# Designing an antibody Fv against ribosomal protein eL22

The target is large ribosomal subunit protein eL22 from Plasmodiophoridae: MAVTKRKTEKVPAGKKSAVKLSINCEVPVADGIFDMAAFETYLNERIKINGKTGVLGDNVVLSRDGKAVNVQCNIQFSKRYLKYLTQKFLKKHQLRDYIRVIADTKTSYKLKYFSIEKKEDEGK

The starting Fv, with its heavy chain (HC) and light chain (LC) each numbered sequentially: VH: EVQLVESGGGLVQPGGSLRLSCAASGFTFSNYFMVWVRQAPGKGLEWVAFILDKSNSPYYADTMKGRFTISRDNSKNTLYLQMNSLRAEDTAVYYCTRYRLGRSPLSVWGQGTLVTVSS VL: DIQMTQSPSSLSASVGDRVTITCSASSSVLYVYWYQQKPGKSPKPWIYRTSNLLSGVPSRFSGSGSGTDFTLTISSLQPEDFATYYCQHMEYFIITFGQGTKVEIK

Predicted starting complex, target first:
Amino acid sequence: MAVTKRKTEKVPAGKKSAVKLSINCEVPVADGIFDMAAFETYLNERIKINGKTGVLGDNVVLSRDGKAVNVQCNIQFSKRYLKYLTQKFLKKHQLRDYIRVIADTKTSYKLKYFSIEKKEDEGK
Amino acid sequence: EVQLVESGGGLVQPGGSLRLSCAASGFTFSNYFMVWVRQAPGKGLEWVAFILDKSNSPYYADTMKGRFTISRDNSKNTLYLQMNSLRAEDTAVYYCTRYRLGRSPLSVWGQGTLVTVSS
Amino acid sequence: DIQMTQSPSSLSASVGDRVTITCSASSSVLYVYWYQQKPGKSPKPWIYRTSNLLSGVPSRFSGSGSGTDFTLTISSLQPEDFATYYCQHMEYFIITFGQGTKVEIK
């Protein structure tokens, strides 16, 4: 992938580039197959800051509720990086075959199953 | 029609072993998770084991760990429960049931097979 | 692991009565599921994700609740509603049933 210099828009004085990203896990959590606590722990351990994992500090703040994990970023942290880590978590827990990570808004993803119609059609 | 038919139940002595089978028909077995649930006479439902659509992902109730093994053969559309070191408290009707991802109830149940453990 | 406790364990009511069955979780859960089992028969799925009736379930049934407390309600009990009702939760592929509530028609 070609890397081009992009003009980074500076955040006005007093606030860094504060981006809030989220992943809505409601569907697989409701079905009892997705461990929110394990997912938050995984992100906390695996997110790299300056090439190092496990050292989030004030740069990336994780929080969760019963349905979503939120990522508050004070540094450049791409939405695509969050998708990548989420997919790695799903593979680690043998869920990658059942769950897709789908863009929901500009700053969020949601977890969805592969096509429900396909499974229902095959059962009929 | 969608059907699950359990077999292999019977009378067995304490400490003995028994293998239950559940034959599936009328649906694509390999697309579904499968579950064993038991019910002792006059008692409530008790979960025994859960297996994903592949045979390498089993889950067990704590009281069954080490004694029971859930497995499946997708080429034969068959779910299995190997029960070892059987005890009197394992006496129950054993149901197999189909788990449908995305709707999440145990959607189709067999008629059950009775296992009696007594000396 | 989360424990599911149903109340009452049994009840008797007349045709036409409003019946309420409760299910309490030992810690907060997002959803519960309900099953109906008639004597000598296998359980049938009845209500999914707390409040959604399965196809063929009469509209006199409803489900509600959140957090730790959930209910199944029959607005006008009918003779065919004689059964045992179970609540259920699943977490990380661990399935837990309530003890069941037996509903008898007077």

Every structure and every verdict on binding here comes from computation, not measurement.

## Round 1: LC L30I

What happens when LC Leu30, in CDR-L1, becomes its isomer isoleucine?

Prediction: binding is about the same, and the starting design remains the incumbent. Leucine rests against target Val29, while isoleucine only grazes it. Elsewhere, HC Arg103 loses its salt bridge to target Glu120. Rearranging the same four carbons finds no additional surface, and neither loss appears to cost much.

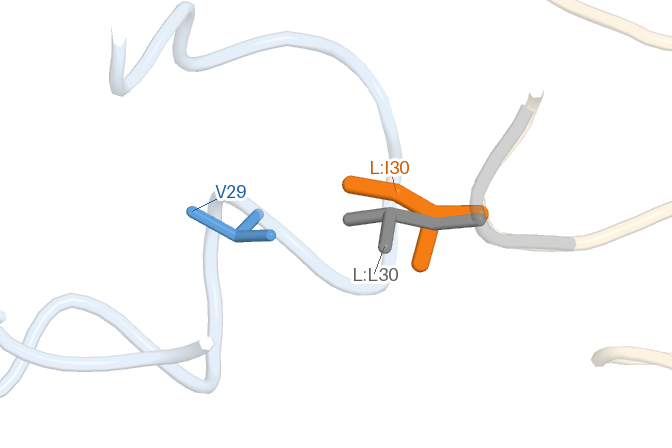
LC L30I near target Val29, with the old binder laid onto the new pose, the old side chain in gray, the new one in orange and the target in blue. The close-ups each come from a single predicted structure, whose polar contacts are dashed; only those that persist from model to model count as bonds in the text.

## Round 2: LC L30Y

How does tyrosine fare at the same position?

Prediction: it outperforms the incumbent in silico, and L30Y is carried forward. Where leucine reaches only target Val29, tyrosine covers both Val29 and Ala30 and hydrogen-bonds to the backbone of target Gly66. LC Tyr92 also settles against target Ile33.

The gain comes even though HC Tyr99 and HC Gly102 lose their hydrogen bonds with target Asp31, and HC Arg103 loses its salt bridge. A broad ring probably covers the small side chains of this helix better than leucine or isoleucine can.

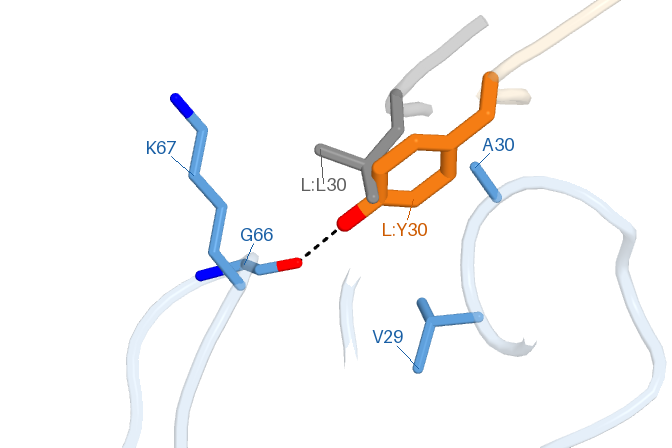
LC L30Y with target Val29, Ala30, Gly66 and Lys67.

## Round 3: LC M90R

What does arginine do in place of LC Met90, in CDR-L3?

Prediction: binding is weaker, so methionine stays. Methionine lies in light contact with target Asp31, Gly32 and Ile33. Arginine forms a hydrogen bond to the Asp31 backbone, but the pose shifts and LC Tyr30 loses its bond to target Gly66. A long, charged side chain may be hard to accommodate so close to the target's main chain.

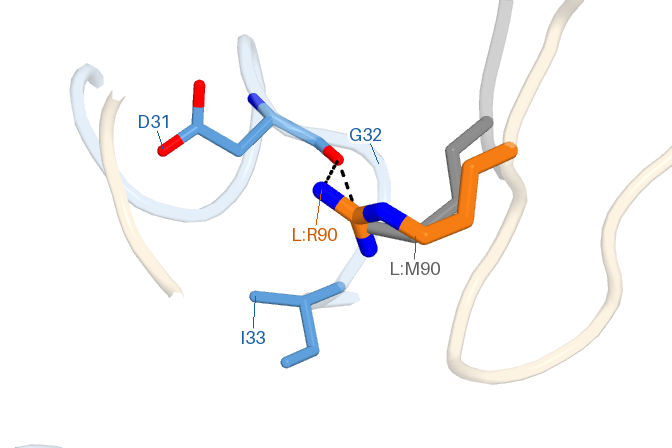
LC M90R with target Asp31, Gly32 and Ile33.

## Round 4: HC G102A/LC Y92N

What follows when HC Gly102, in CDR-H3, becomes alanine and LC Tyr92, in CDR-L3, becomes asparagine?

Prediction: binding is stronger, and both substitutions join the incumbent. Glycine merely brushes target Asp31 and Tyr113, whereas alanine sits against Tyr113. LC Asn92 gives up the tyrosine's contact with target Ile33 but keeps the contact with Asp35 and the backbone-to-backbone hydrogen bond with Gly32. That same target glycine gains packing from LC Met90 and another main-chain bond from LC Phe93.

The added methyl group may fill a gap, and the smaller asparagine may let CDR-L3 lie closer to the target. Neither substitution is tested alone, so the credit belongs to the pair.

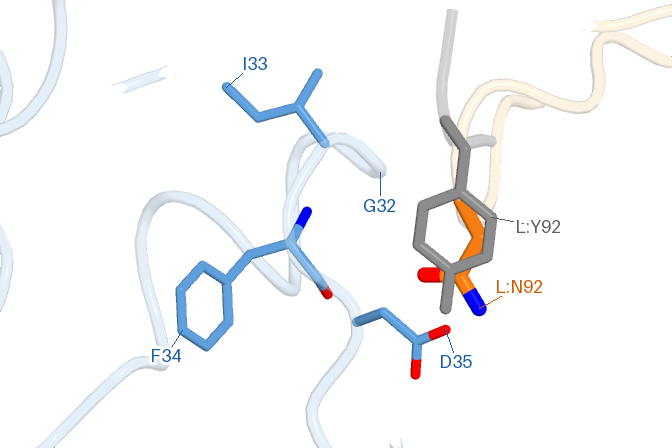
LC Y92N with target Gly32, Ile33, Phe34 and Asp35.

## Round 5: LC F93W

How does the design respond to tryptophan in place of LC Phe93, in CDR-L3?

Prediction: it underperforms in silico, and phenylalanine is kept. Both residues bond through their backbone to target Gly32 and lean on Ile33, and tryptophan also reaches target Leu95. However, the pose moves and LC Met90 comes away from Gly32. The larger ring plausibly gains its extra contact at the expense of the surrounding fit.

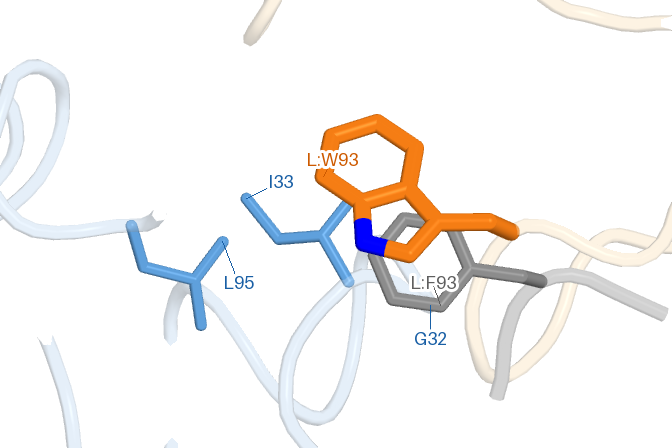
LC F93W with target Gly32, Ile33 and Leu95.

## Round 6: HC K54G

What if HC Lys54, in CDR-H2, loses its side chain and becomes glycine?

Prediction: binding is essentially unchanged, and the incumbent stands. The lysine forms a salt bridge with target Asp97 in the starting design, but in the incumbent it only skims target Gln94, as does glycine. This flexible side chain seems to contribute little.

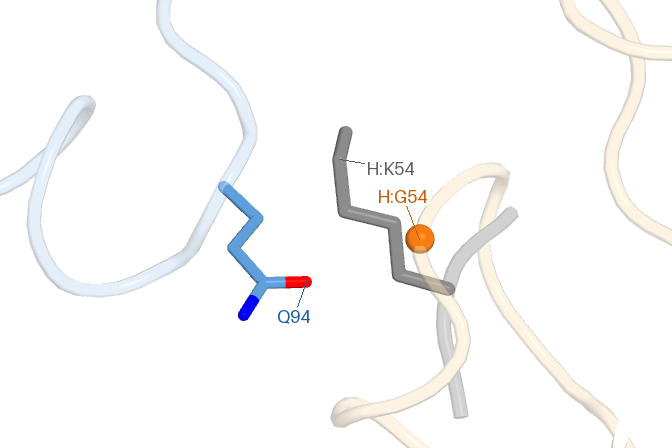
HC K54G near target Gln94.

## Round 7: LC R49Y

What comes of exchanging LC Arg49, in CDR-L2, for tyrosine?

Prediction: the variant binds more weakly, so arginine remains. Arginine forms a salt bridge with target Asp31, which tyrosine hardly reaches. The pose changes, bringing HC Lys54 against target Asp97 and Tyr98 without making up the difference. The likely cause is that a neutral ring cannot replace a positive partner for the aspartate.

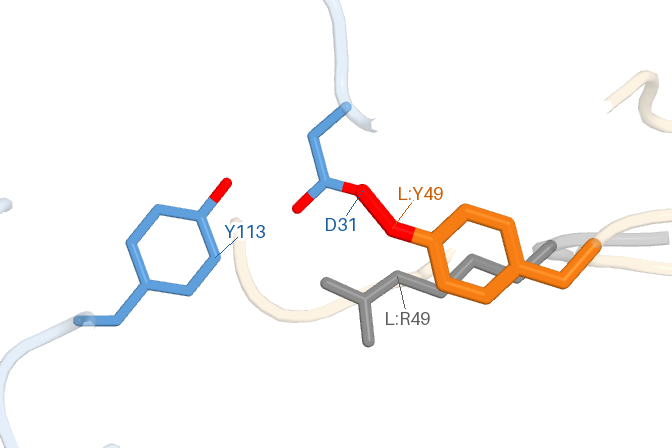
LC R49Y with target Asp31 and Tyr113.

## Round 8: HC F33I

How does isoleucine compare with HC Phe33, in CDR-H1?

Prediction: binding is far weaker, and the substitution is dropped. Phenylalanine lies against target Tyr98, while isoleucine makes no consistent contact with the target. The binder shifts, and HC Lys54 again meets target Asp97 and Tyr98. Hydrophobicity alone appears insufficient here, since the short, branched side chain lacks the reach and flat face of a ring.

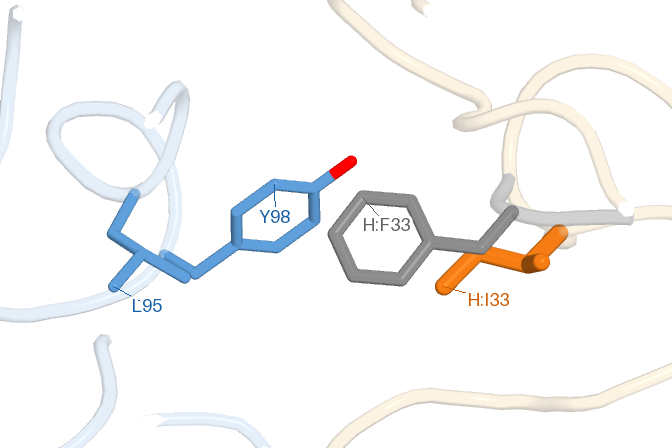
HC F33I with target Leu95 and Tyr98.

## Round 9: HC L101D

What is the effect of aspartate at HC Leu101, in CDR-H3?

Prediction: the design underperforms in silico, and leucine is retained. Leucine nestles among target Ile33, Tyr98 and Tyr113, whereas aspartate contacts only target Ile116. HC Ala102 also leaves target Tyr113, and LC Met90 leaves target Gly32. New contacts from HC Leu52, Asn56 and Ser57 to target Gln94 do not compensate. A carboxylate is costly to strip of water, which probably makes it a poor match for this largely nonpolar patch.

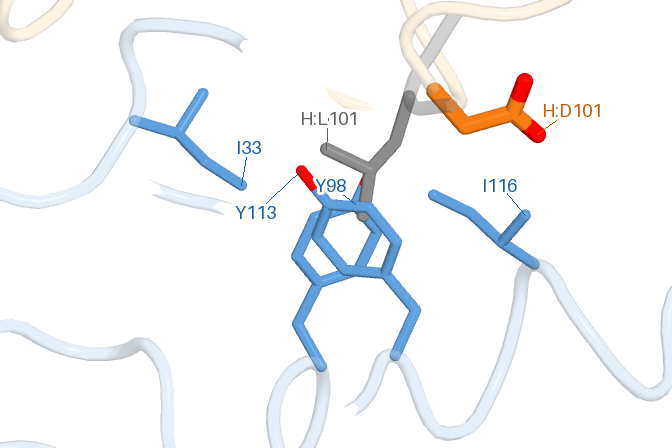
HC L101D with target Ile33, Tyr98, Tyr113 and Ile116.

## Round 10: LC Y31A

What happens when LC Tyr31, in CDR-L1, is trimmed to alanine?

Prediction: binding weakens, so tyrosine stays. The ring covers target Ala30, which alanine scarcely touches. In the altered pose, HC Thr28 and HC Tyr32 hydrogen-bond to target Glu120 and Asp121, respectively, and HC Lys54 meets target Asp97. The ring may help seat the light chain on the helix in a way these new contacts cannot replace.

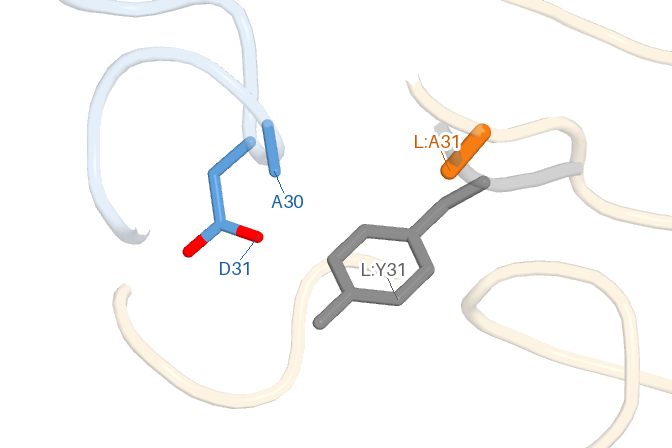
LC Y31A with target Ala30 and Asp31.

## Round 11: HC F33W

How does tryptophan compare with HC Phe33?

Prediction: binding is stronger, and F33W enters the incumbent. Phenylalanine contacts only target Tyr98. Tryptophan spans target Ile33, Leu95 and Tyr98, and adds a hydrogen bond to Tyr98.

Isoleucine, phenylalanine and tryptophan thus form a rising series, suggesting that this site rewards aromatic area, perhaps helped by the indole's hydrogen-bond donor. The same exchange lowers predicted binding at LC position 93, so its value depends on the surroundings.

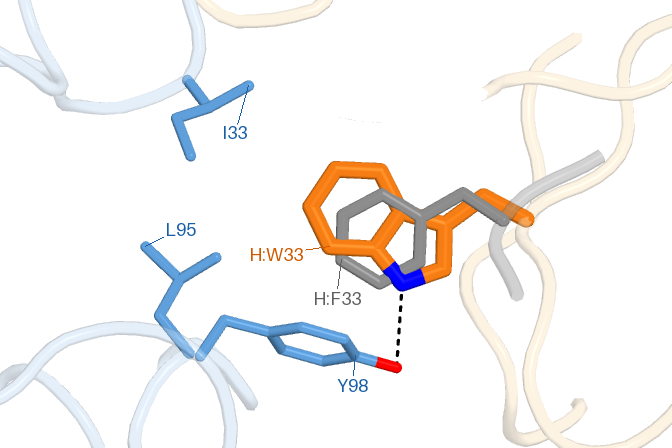
HC F33W with target Ile33, Leu95 and Tyr98.

## Round 12: LC M90R

How does arginine at LC position 90 fare in the current incumbent?

Prediction: it underperforms by a wide margin in silico, and methionine is kept. Arginine trades methionine's packing on target Gly32 for a hydrogen bond to the Asp31 backbone, and the pose moves once more. HC Asn56 loses its bond to target Gln94.

HC Lys54 gains a salt bridge to target Asp97, HC Arg100 meets target Glu117, and LC Phe93 reaches target Leu95, but none of this rescues the design. Two setbacks in different backgrounds suggest that arginine itself fits poorly here.

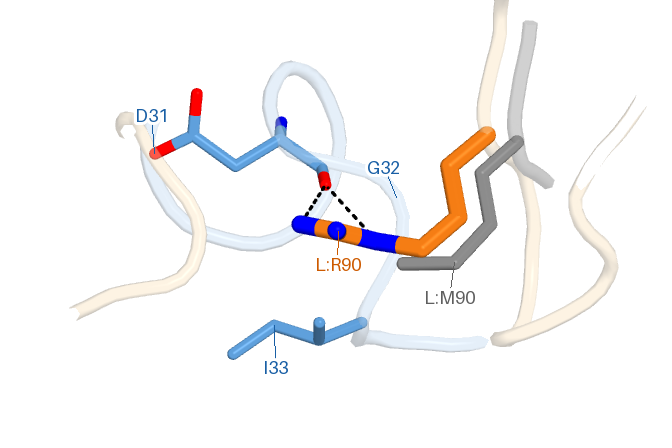
LC M90R with target Asp31, Gly32 and Ile33.

## Round 13: HC S104A/LC F93W

What results from pairing alanine at HC Ser104, in CDR-H3, with tryptophan at LC Phe93?

Prediction: the pair gives weaker binding, and neither substitution is adopted. HC position 104 has no lasting target contact as serine or alanine. LC Trp93 preserves the contacts with target Gly32 and Ile33 and adds Leu95, while HC Trp33 loses Leu95. The bond from HC Asn56 to target Gln94 also disappears. In return, HC Tyr32 meets target Glu120, and HC Asp53 is no longer close to the like charge of target Asp97.

The two tryptophans may compete for the same leucine. Round 5 makes F93W the likelier cause, although an effect of S104A cannot be excluded.

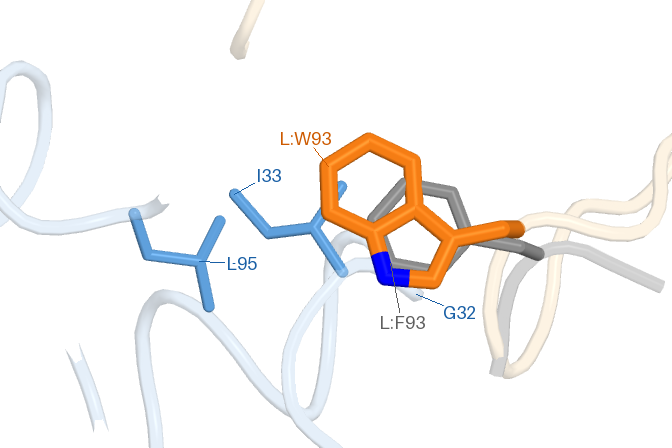
LC F93W with target Gly32, Ile33 and Leu95.

## Round 14: HC S107D

What does a negative charge do at HC Ser107, in CDR-H3?

Prediction: the variant is level with the incumbent, which stays. Neither serine nor aspartate holds a contact with the target. Elsewhere, HC Lys54 gains a salt bridge to target Asp97, HC Asp53 no longer crowds that same residue, and HC Arg100 loses its bridge to target Glu120. These changes may cancel out, or may simply matter little.

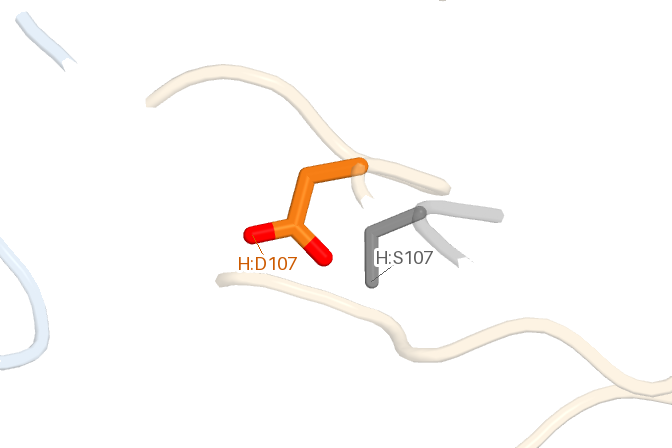
HC S107D, with no target residue close enough to be drawn.

## Round 15: LC M90Q

How does glutamine behave in place of LC Met90?

Prediction: binding is comparable, and methionine remains. Glutamine keeps the packing on target Gly32 and adds hydrogen bonds to the backbones of Asp31 and Gly32, while HC Arg100 loses its bridge to target Glu120. The new bonds may only repay the cost of removing the amide from water. Since a polar residue close to methionine's size is tolerated, arginine's difficulty probably lies in its length or charge.

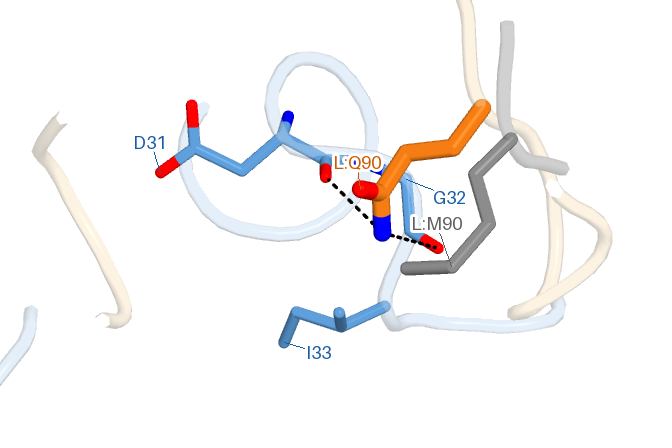
LC M90Q with target Asp31, Gly32 and Ile33.

## The resulting design

The best design is the incumbent from round 11, carrying HC F33W/G102A and LC L30Y/Y92N. Its predicted binding is far stronger than that of the starting Fv, though the modelled interface is only moderately confident.

Its sequence: VH: EVQLVESGGGLVQPGGSLRLSCAASGFTFSNYWMVWVRQAPGKGLEWVAFILDKSNSPYYADTMKGRFTISRDNSKNTLYLQMNSLRAEDTAVYYCTRYRLARSPLSVWGQGTLVTVSS VL: DIQMTQSPSSLSASVGDRVTITCSASSSVYYVYWYQQKPGKSPKPWIYRTSNLLSGVPSRFSGSGSGTDFTLTISSLQPEDFATYYCQHMENFIITFGQGTKVEIK

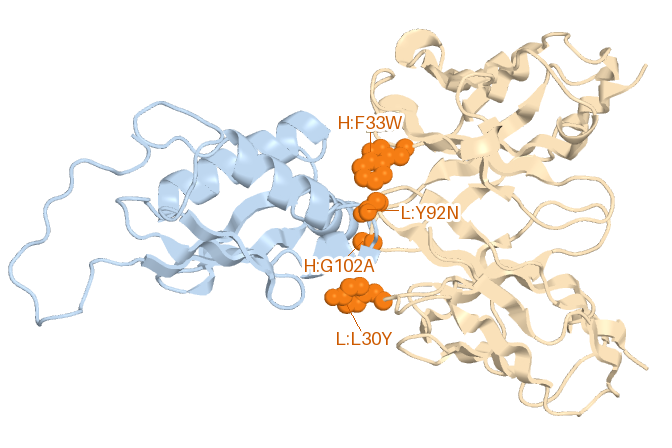
The whole final complex, with the target in pale blue, the binder in pale orange and the side chains that differ from the start as orange spheres.

## What this target wants from a binder

The predictions favor broad coverage of the patch formed by target Ile33, Leu95, Tyr98 and Tyr113. This calls for a large aromatic at HC position 33, with tryptophan the best of those tried, and a nonpolar side chain such as leucine at HC position 101. On the target helix bearing Val29 and Ala30, they favor tyrosines at LC positions 30 and 31, with LC Arg49 supplying a positive charge for target Asp31.

Around target Gly32, close fit seems to count most. LC Asn92 and LC Phe93 bond to it through their backbones, and methionine or glutamine suits LC position 90. LC Asn92 and HC Ala102 are supported only as a pair. HC positions 54 and 107 tolerate the substitutions tried, and salt bridges to target Asp97 and Glu120 come and go without tracking the outcome.

The predictions argue against isoleucine at HC position 33, aspartate at HC position 101, arginine at LC position 90 and tryptophan at LC position 93, and against removing the LC Tyr31 ring or the LC Arg49 charge. Extra contacts are a poor guide by themselves, as every round in which the pose shifts ends with weaker predicted binding despite new ones.